The target is a DUF465 domain-containing protein from an Aliiglaciecola species, or possibly one domain of it: MQFEKHTLVNDFPEHHHTIRHLKMNDLHFAKLFDQYHEIENEVHQIEEKNNPVSDEYLETLKNQRISLKDQLYRLIQKTEKAL

The starting design is a 94-residue minibinder: MKIKASKSEKKVVLKIFESLIDKLKKRLKSGEAISGDRTLLRLFEREYREFRKSGTMSEKAIKYLFLQVLYFASDDPNADEYLRALKKLAKYFQ

Computed backbone of the complex, before any changes:
């Protein structure tokens, strides 16, 4: 059973250390990270396990995932520029 | 499959819907809206009306509300109450 995780680290492997730093030290980042993780897990479960949800609900989750990912990436970039 | 919420559970779930709808309406007015937010508002309002009438929820609906509380209401002082209530309802399906 090999299952690729769609975590933020898997999406941005070159930013691994910054992600870990922010997750541990920035409450706002940690909250967004947790929101992203939970939504990604649900989207993945719906698509992998053919869960019966409406296309509208899946689309709204996917839009939220995109927005969270963008916000997380902006925080990563901001942190790396300040170093 | 759906479960019928108790009187106290219905009260909490109605509060959850009302809080989410309010937060989403505020986001739409603020200019911070993202793609799909108007669709999401229509979905919340429809689900709210249906739940208000029936008092019933599917496991899918409970999971969806849980994610939306995390997304919109994690800083809400009532967020822990909302998440606990949804978790208890979800255990019915386990």
């Amino acid at each position: 059973m090999q299952f690729e995780k769609h975590t933020l680290v898997n999406d941005f492997p070159e930013h691994h250390h910054t992600i870990r730093h922010l997750k541990m030290n920035d409450l706002h980042f940690a909250k967004l990270f947790d929101q992203y993780h939970e939504i990604e897990n649900e989207v993945h479960q719906i698509e992998e396990k053919n869960n019966p949800v409406s296309d509208e609900y899946l689309e709204t989750l996917k839009n939220q995932r995109i927005s969270l990912k963008d916000q997380l990436y902006r925080l990563i970039q901001k942190t790396e520029k300040a170093l | 499959m759906k479960i019928k919420a108790s009187k106290s559970e219905k009260k909490v779930v109605l509060k959850i819907f009302e809080s989410l709808i309010d937060k989403l309406k505020k986001r739409l007015k603020s200019g911070e809206a993202i793609s799909g937010d108007r669709t999401l508002l229509r979905l919340f309002e429809r689900e709210y009306r249906e739940f208000r009438k029936s008092g019933t929820m599917s496991e899918k609906a409970i999971k969806y509300l849980f994610l939306q509380v995390l997304y919109f209401a994690s800083d809400d002082p009532n967020a822990d109450e909302y998440l606990r209530a949804l978790k208890k309802l979800a255990k019915y399906f386990q």

The site spans two target helices and the loop between them, which carries V53. One helix presents K31, Q35, I39 and the acidic E38 and E42. The other presents E56, Y57, T60, L61, N63, Q64, S67 and L68. The binder meets them with its second and third helices and nearby loops. Nothing here is measured in a laboratory: the structures and the effect of every substitution are computed predictions. All substitutions are in the binder, and each variant is made from the parent sequence, the best design up to that point.

I34->L changes a loop residue that rests against target N63 and S67. In the prediction, it appears to impair binding. The leucine finds no lasting contact, and the contact of binder L67 with target L61 and the salt bridge from binder D75 to target K31 also disappear. The two side chains are the same size, so the position of the branch probably matters.

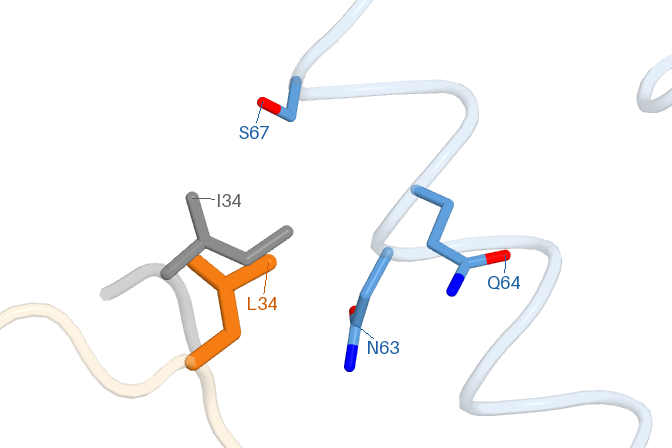
I34->L near target N63, Q64 and S67, with the old side chain in gray, the new one in orange and target residues in blue. Here and below, any dashes link polar atoms that lie close in one sampled model; a bond that most other predictions lack is treated as absent in the text.

L43->A/F72->P replaces a helix 2 leucine lying against target E56 and Y57 and a helix 3 phenylalanine that grazes target Q64. The predicted verdict on binding is much worse. The variant cannot be placed reliably on the target. Alanine removes packing surface and proline tends to disrupt a helix, so either could be responsible.

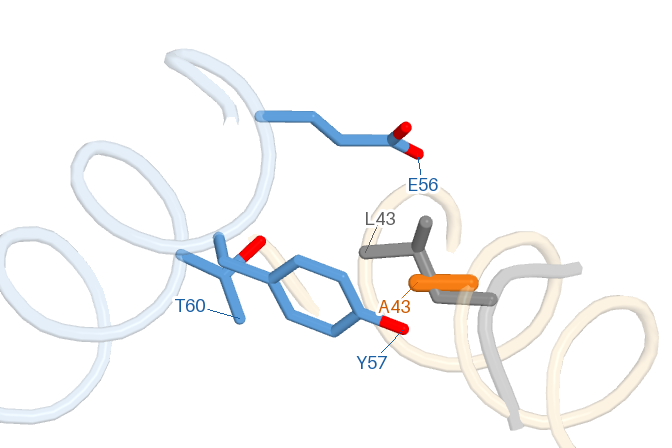
L43->A beside target E56, Y57 and T60.

L40->Q/E47->M/K63->L/L67->K alters both contact helices. In the parent sequence, L40 touches target T60, E47 hydrogen-bonds to target Y57, K63 brushes target E42 and Q45, and L67 sits among target E38, E42 and L61. Modelled binding deteriorates sharply, leaving no dependable pose. Putting polar or charged groups in place of two packed leucines is a plausible cause, though the substitutions cannot be separated.

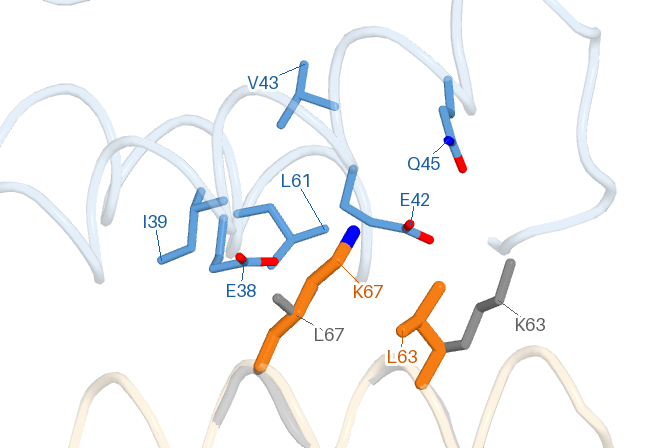
L67->K and K63->L laid onto the parent's pose, with target E38, I39, E42, Q45 and L61.

Q68->I replaces a helix 3 glutamine that hydrogen-bonds to target Q64. This one substitution appears to impair predicted binding severely, and no convincing complex emerges. Isoleucine cannot make that hydrogen bond and branches close to the backbone, which suggests that the position needs glutamine's polar tip, its flexibility or both.

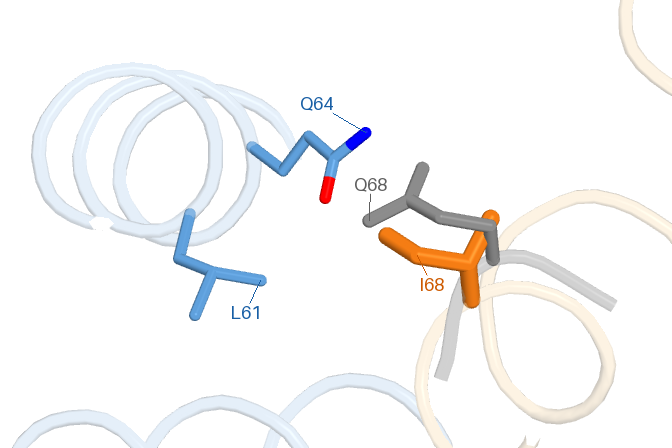
Q68->I laid onto the parent's pose, with target L61 and Q64.

L40->Q/Q68->V changes the leucine against target T60 and the glutamine bonded to target Q64. The computed verdict is much weaker binding, with the binder's placement uncertain. Valine is nonpolar and branched like isoleucine, so the same explanation may hold at position 68, although L40->Q could also contribute.

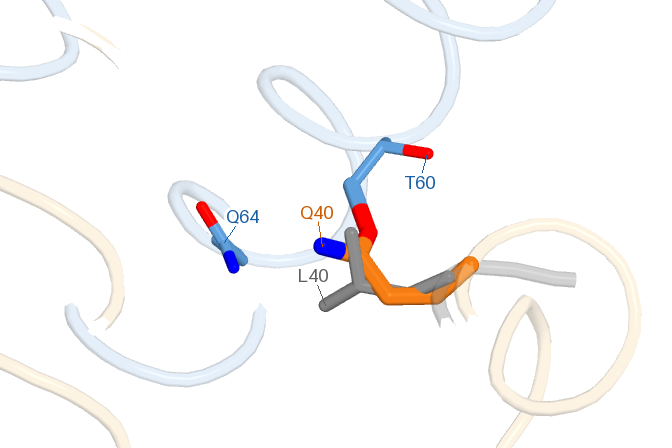
L40->Q beside target T60 and Q64.

L40->M/L67->F/F72->L/S74->D exchanges three hydrophobic residues and adds a charge in a loop. Beforehand, L40 meets target T60, L67 meets target E38, E42 and L61, F72 skims target Q64, and S74 hydrogen-bonds to target Q35. Predicted binding deteriorates. The pose is too uncertain for contacts to explain why.

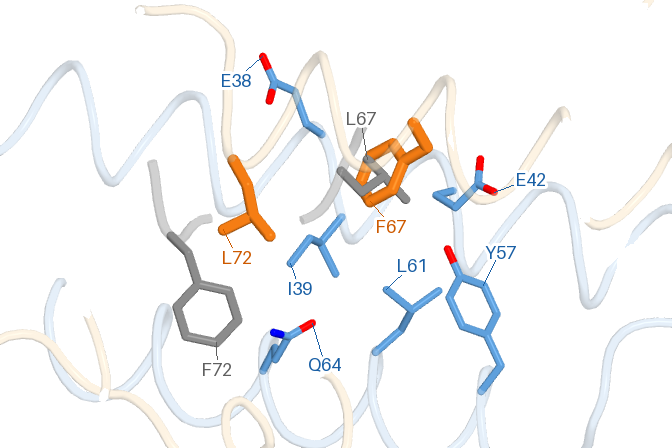
L67->F and F72->L with target E38, I39, E42, Y57, L61 and Q64.

L43->S/L67->I replaces the leucine on target E56 and Y57 and the one on target E38, E42 and L61. The pair appears to weaken modelled binding. S43 only just reaches target E56, while I67 lies against target I39 and E42. Binder Y64 loses target L61, and D75 loses its salt bridge to target K31. Poorer packing around target Y57 and L61 is a likely cause, with neither substitution isolated.

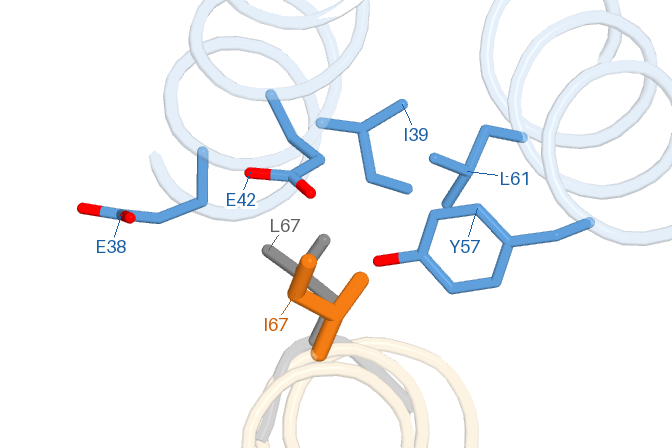
L67->I among target E38, I39, E42, Y57 and L61.

L67->F, on its own, puts an aromatic ring where leucine contacts target E38, E42 and L61. The verdict on predicted binding is a large loss. No reliable pose remains. Leucine reaches both target helices here, and the space between them seems to suit its particular shape. The earlier variant containing L67->F suffers less, so the cost appears to depend on the accompanying substitutions.

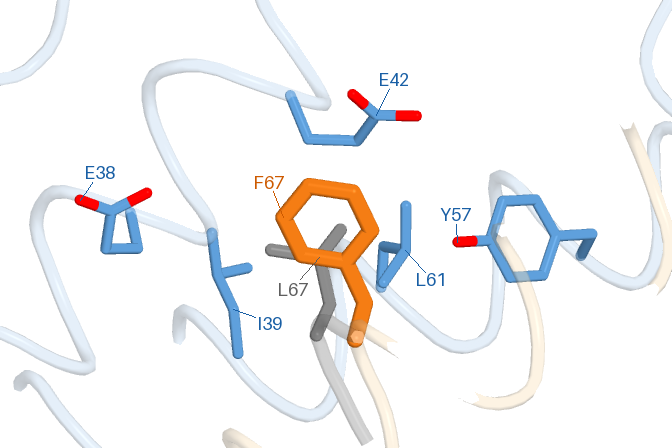
L67->F among target E38, I39, E42, Y57 and L61.

F66->W enlarges a helix 3 residue that has no consistent contact with the target. Computed binding improves, and the variant becomes the parent sequence. W66 lies against target E38, although binder L67 loses its contact with target L61. The larger indole ring probably reaches a part of the glutamate that phenylalanine cannot, widening the interface.

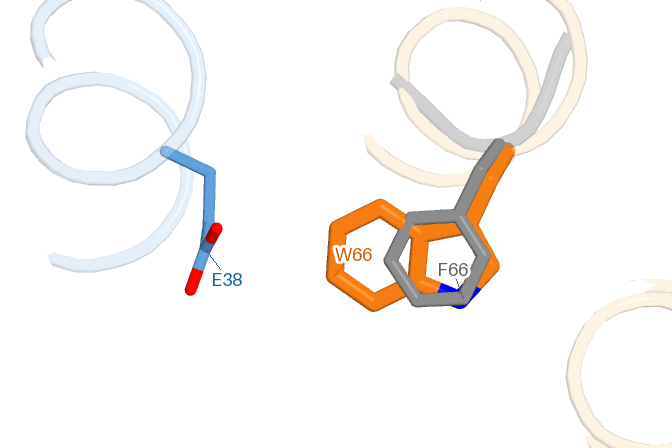
F66->W beside target E38.

K63->E/D75->F changes two residues that form salt bridges in this parent sequence, K63 with target E42 and D75 with target K31. The pair appears to impair predicted binding greatly. E63 sets a negative charge near target E42, and F75 finds no stable partner. Binder L40 and L70 gain contacts with target Y57 and Q35, respectively, but I34 loses target S67, L43 loses target E56, and S74 loses its hydrogen bond to target Q35. Charge repulsion is probably part of the cost.

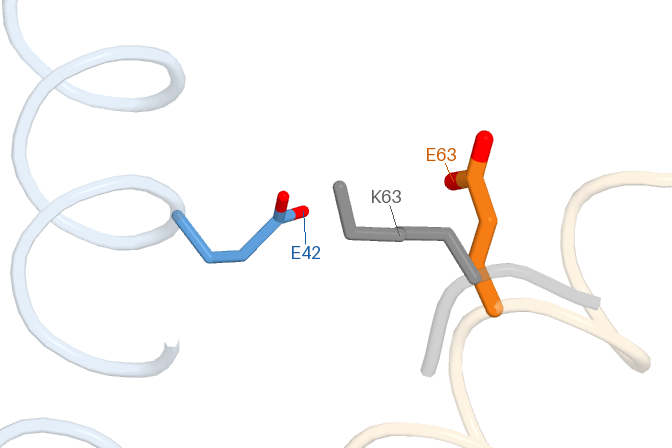
K63->E beside target E42.

K63->Q puts a neutral amide in place of the lysine paired with target E42. The modelled verdict is that binding holds about steady, and the parent sequence keeps K63. Q63 makes only glancing contact with target E42, and binder L67 loses a contact with target I39. The salt bridge itself therefore seems to add little.

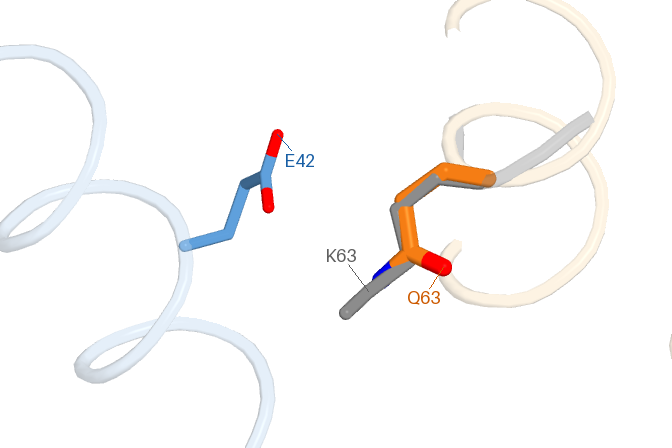
K63->Q beside target E42.

L40->T/L43->R/E47->V/K63->H replaces the leucines on target T60 and E56, a glutamate with no regular contact in this parent sequence, and the lysine paired with target E42. Predicted binding deteriorates markedly. R43 forms a salt bridge with target E56 and H63 hydrogen-bonds to target E42, but T40 scarcely reaches target T60 and binder D75 parts from target K31. The new polar contacts may not repay the loss of leucine packing, though no single substitution can be blamed.

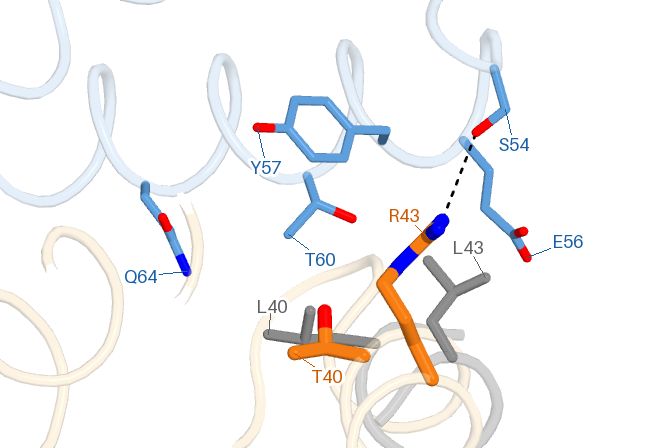
L43->R and L40->T with target S54, E56, Y57, T60 and Q64.

K63->E, now alone, reverses the charge of the lysine bridged to target E42. It appears to impair computed binding. E63 sits near the like charge of target E42, while binder L43 and L67 lose target E56 and I39, respectively. Since glutamine is tolerated, repulsion is a likelier cause than the missing salt bridge. The loss is smaller than with K63->E/D75->F, which suggests that D75->F adds a cost in that pair.

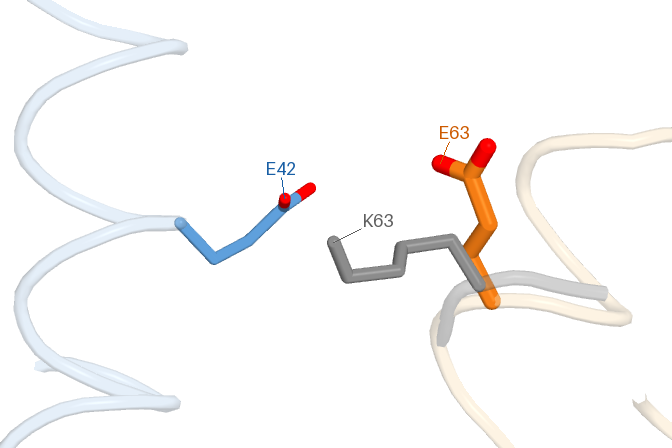
K63->E next to target E42.

V12->L lengthens a helix 1 residue that makes no sustained contact with the target. The verdict is improved predicted binding, and L12 enters the parent sequence. It too stays clear of the target. Binder L70 gains packing against target Q35, while I34 loses target N63, S74 loses its hydrogen bond to target Q35, and D75 loses its salt bridge to target K31. These contacts do not explain the gain; a change in the binder's internal packing is one possibility.

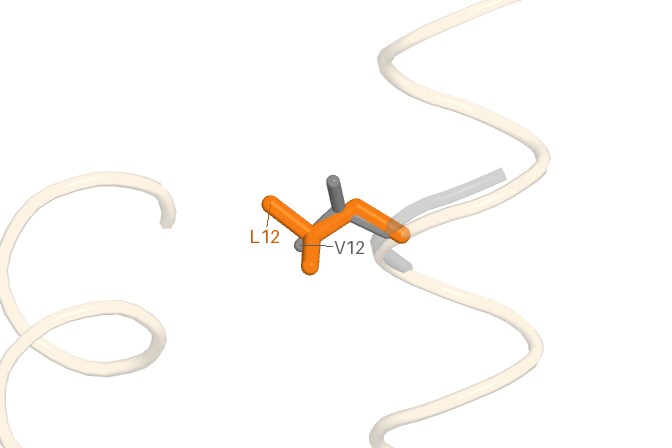
V12->L, with no target residue close enough to be drawn.

K60->Q/Y64->V alters helix 3, where K60 rests on target V53 and Y64 lies against target Y57 and L61 while hydrogen-bonding to target T60. Modelled binding improves, and both substitutions are carried forward. Q60 still touches target V53, and V64 keeps only target Y57. That tyrosine changes partners, losing binder E47 and gaining packing from L40 and a hydrogen bond from Q68. The rearrangement may account for the gain, but neither substitution is tested alone.

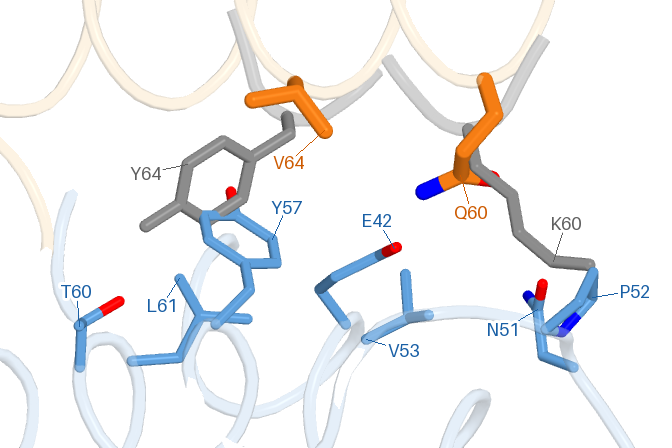
Y64->V and K60->Q with target E42, P52, V53, Y57, T60 and L61.

L43->F/S74->P replaces a leucine now lying on target Y57 and a loop serine that lightly touches target Q35. The pair appears to impair predicted binding heavily. F43 only grazes target Y57, P74 remains marginal at target Q35, and binder T39 loses a contact with target T60. The ring may fit poorly, or proline may constrain the loop unfavorably.

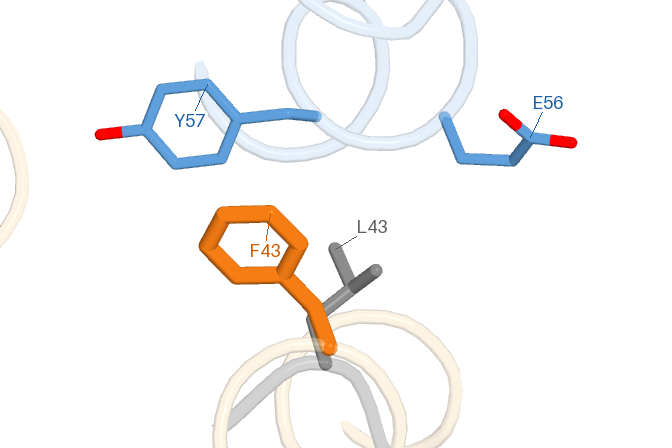
L43->F beside target E56 and Y57.

S35->K/L43->I/K53->R/V64->F changes a loop serine whose backbone hydrogen-bonds to target N63, the leucine and valine on target Y57, and a helix 2 lysine with no lasting target contact. The computed verdict is improved binding, and all four substitutions are kept. K35 retains the backbone bond and adds packing against target N63, I43 lies on target E56, and R53 stays off the interface. F64 spreads across target Y57, T60 and L61. Binder R46 regains a salt bridge with target E56 and E47 returns to target Y57, while L40 and Q68 leave that tyrosine and T39 leaves target T60. The broader coverage by F64 is a plausible contributor, but the gain belongs to the set.

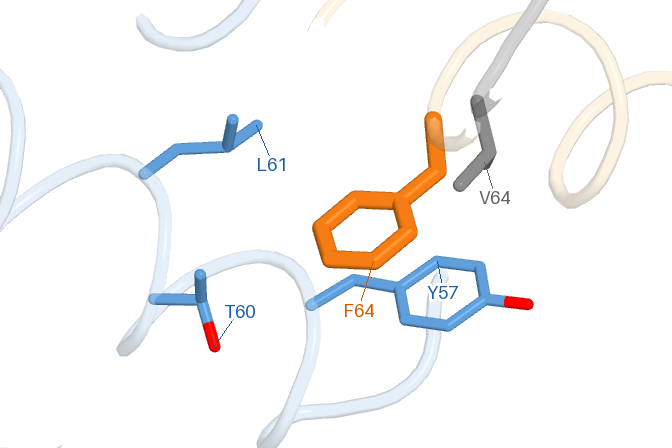
V64->F beside target Y57, T60 and L61.

That variant is the best design overall. It differs from the start by V12->L/S35->K/L43->I/K53->R/K60->Q/Y64->F/F66->W, has a confidently modelled interface, and is predicted to bind far better than the starting design.

Its sequence is: MKIKASKSEKKLVLKIFESLIDKLKKRLKSGEAIKGDRTLLRIFEREYREFRRSGTMSEQAIKFLWLQVLYFASDDPNADEYLRALKKLAKYFQ

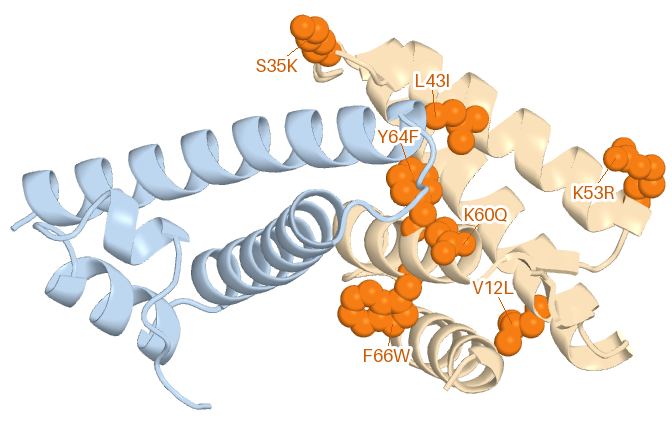
The whole final complex, with the target in pale blue, the binder in pale orange and side chains that differ from the start as orange spheres.

The predictions favor a binder whose third helix fits closely against both target helices. The clearest preferences come from single substitutions: leucine at 67 against target E38, I39, E42 and L61, glutamine at 68 within hydrogen-bonding reach of target Q64, tryptophan at 66 over target E38, and isoleucine at loop position 34 beside target N63 and S67. Leucine at 12 also helps, apparently indirectly. Position 64 contacts target Y57 as tyrosine, valine or phenylalanine, so nonpolar surface seems to matter more there than a hydroxyl.

On helix 2, the predictions lean toward leucine at 40 on target T60 and leucine or isoleucine at 43 near target E56 and Y57, although these positions change only in combinations. Binder R46, L70 and Y71 complete the interface, at target E56, at Q35 and E38, and at Q64 and L68, respectively, but are never varied.

The predictions disfavor phenylalanine at 67, a branched nonpolar residue at 68, leucine at 34, and a negative charge at 63 facing target E42, where lysine and glutamine do about equally well. Phenylalanine at 75 also looks costly, and proline at 72 or 74 deserves caution, since each occurs only in a pair with a large predicted loss. Across these variants, well-fitted packing seems a better guide than added salt bridges or hydrogen bonds.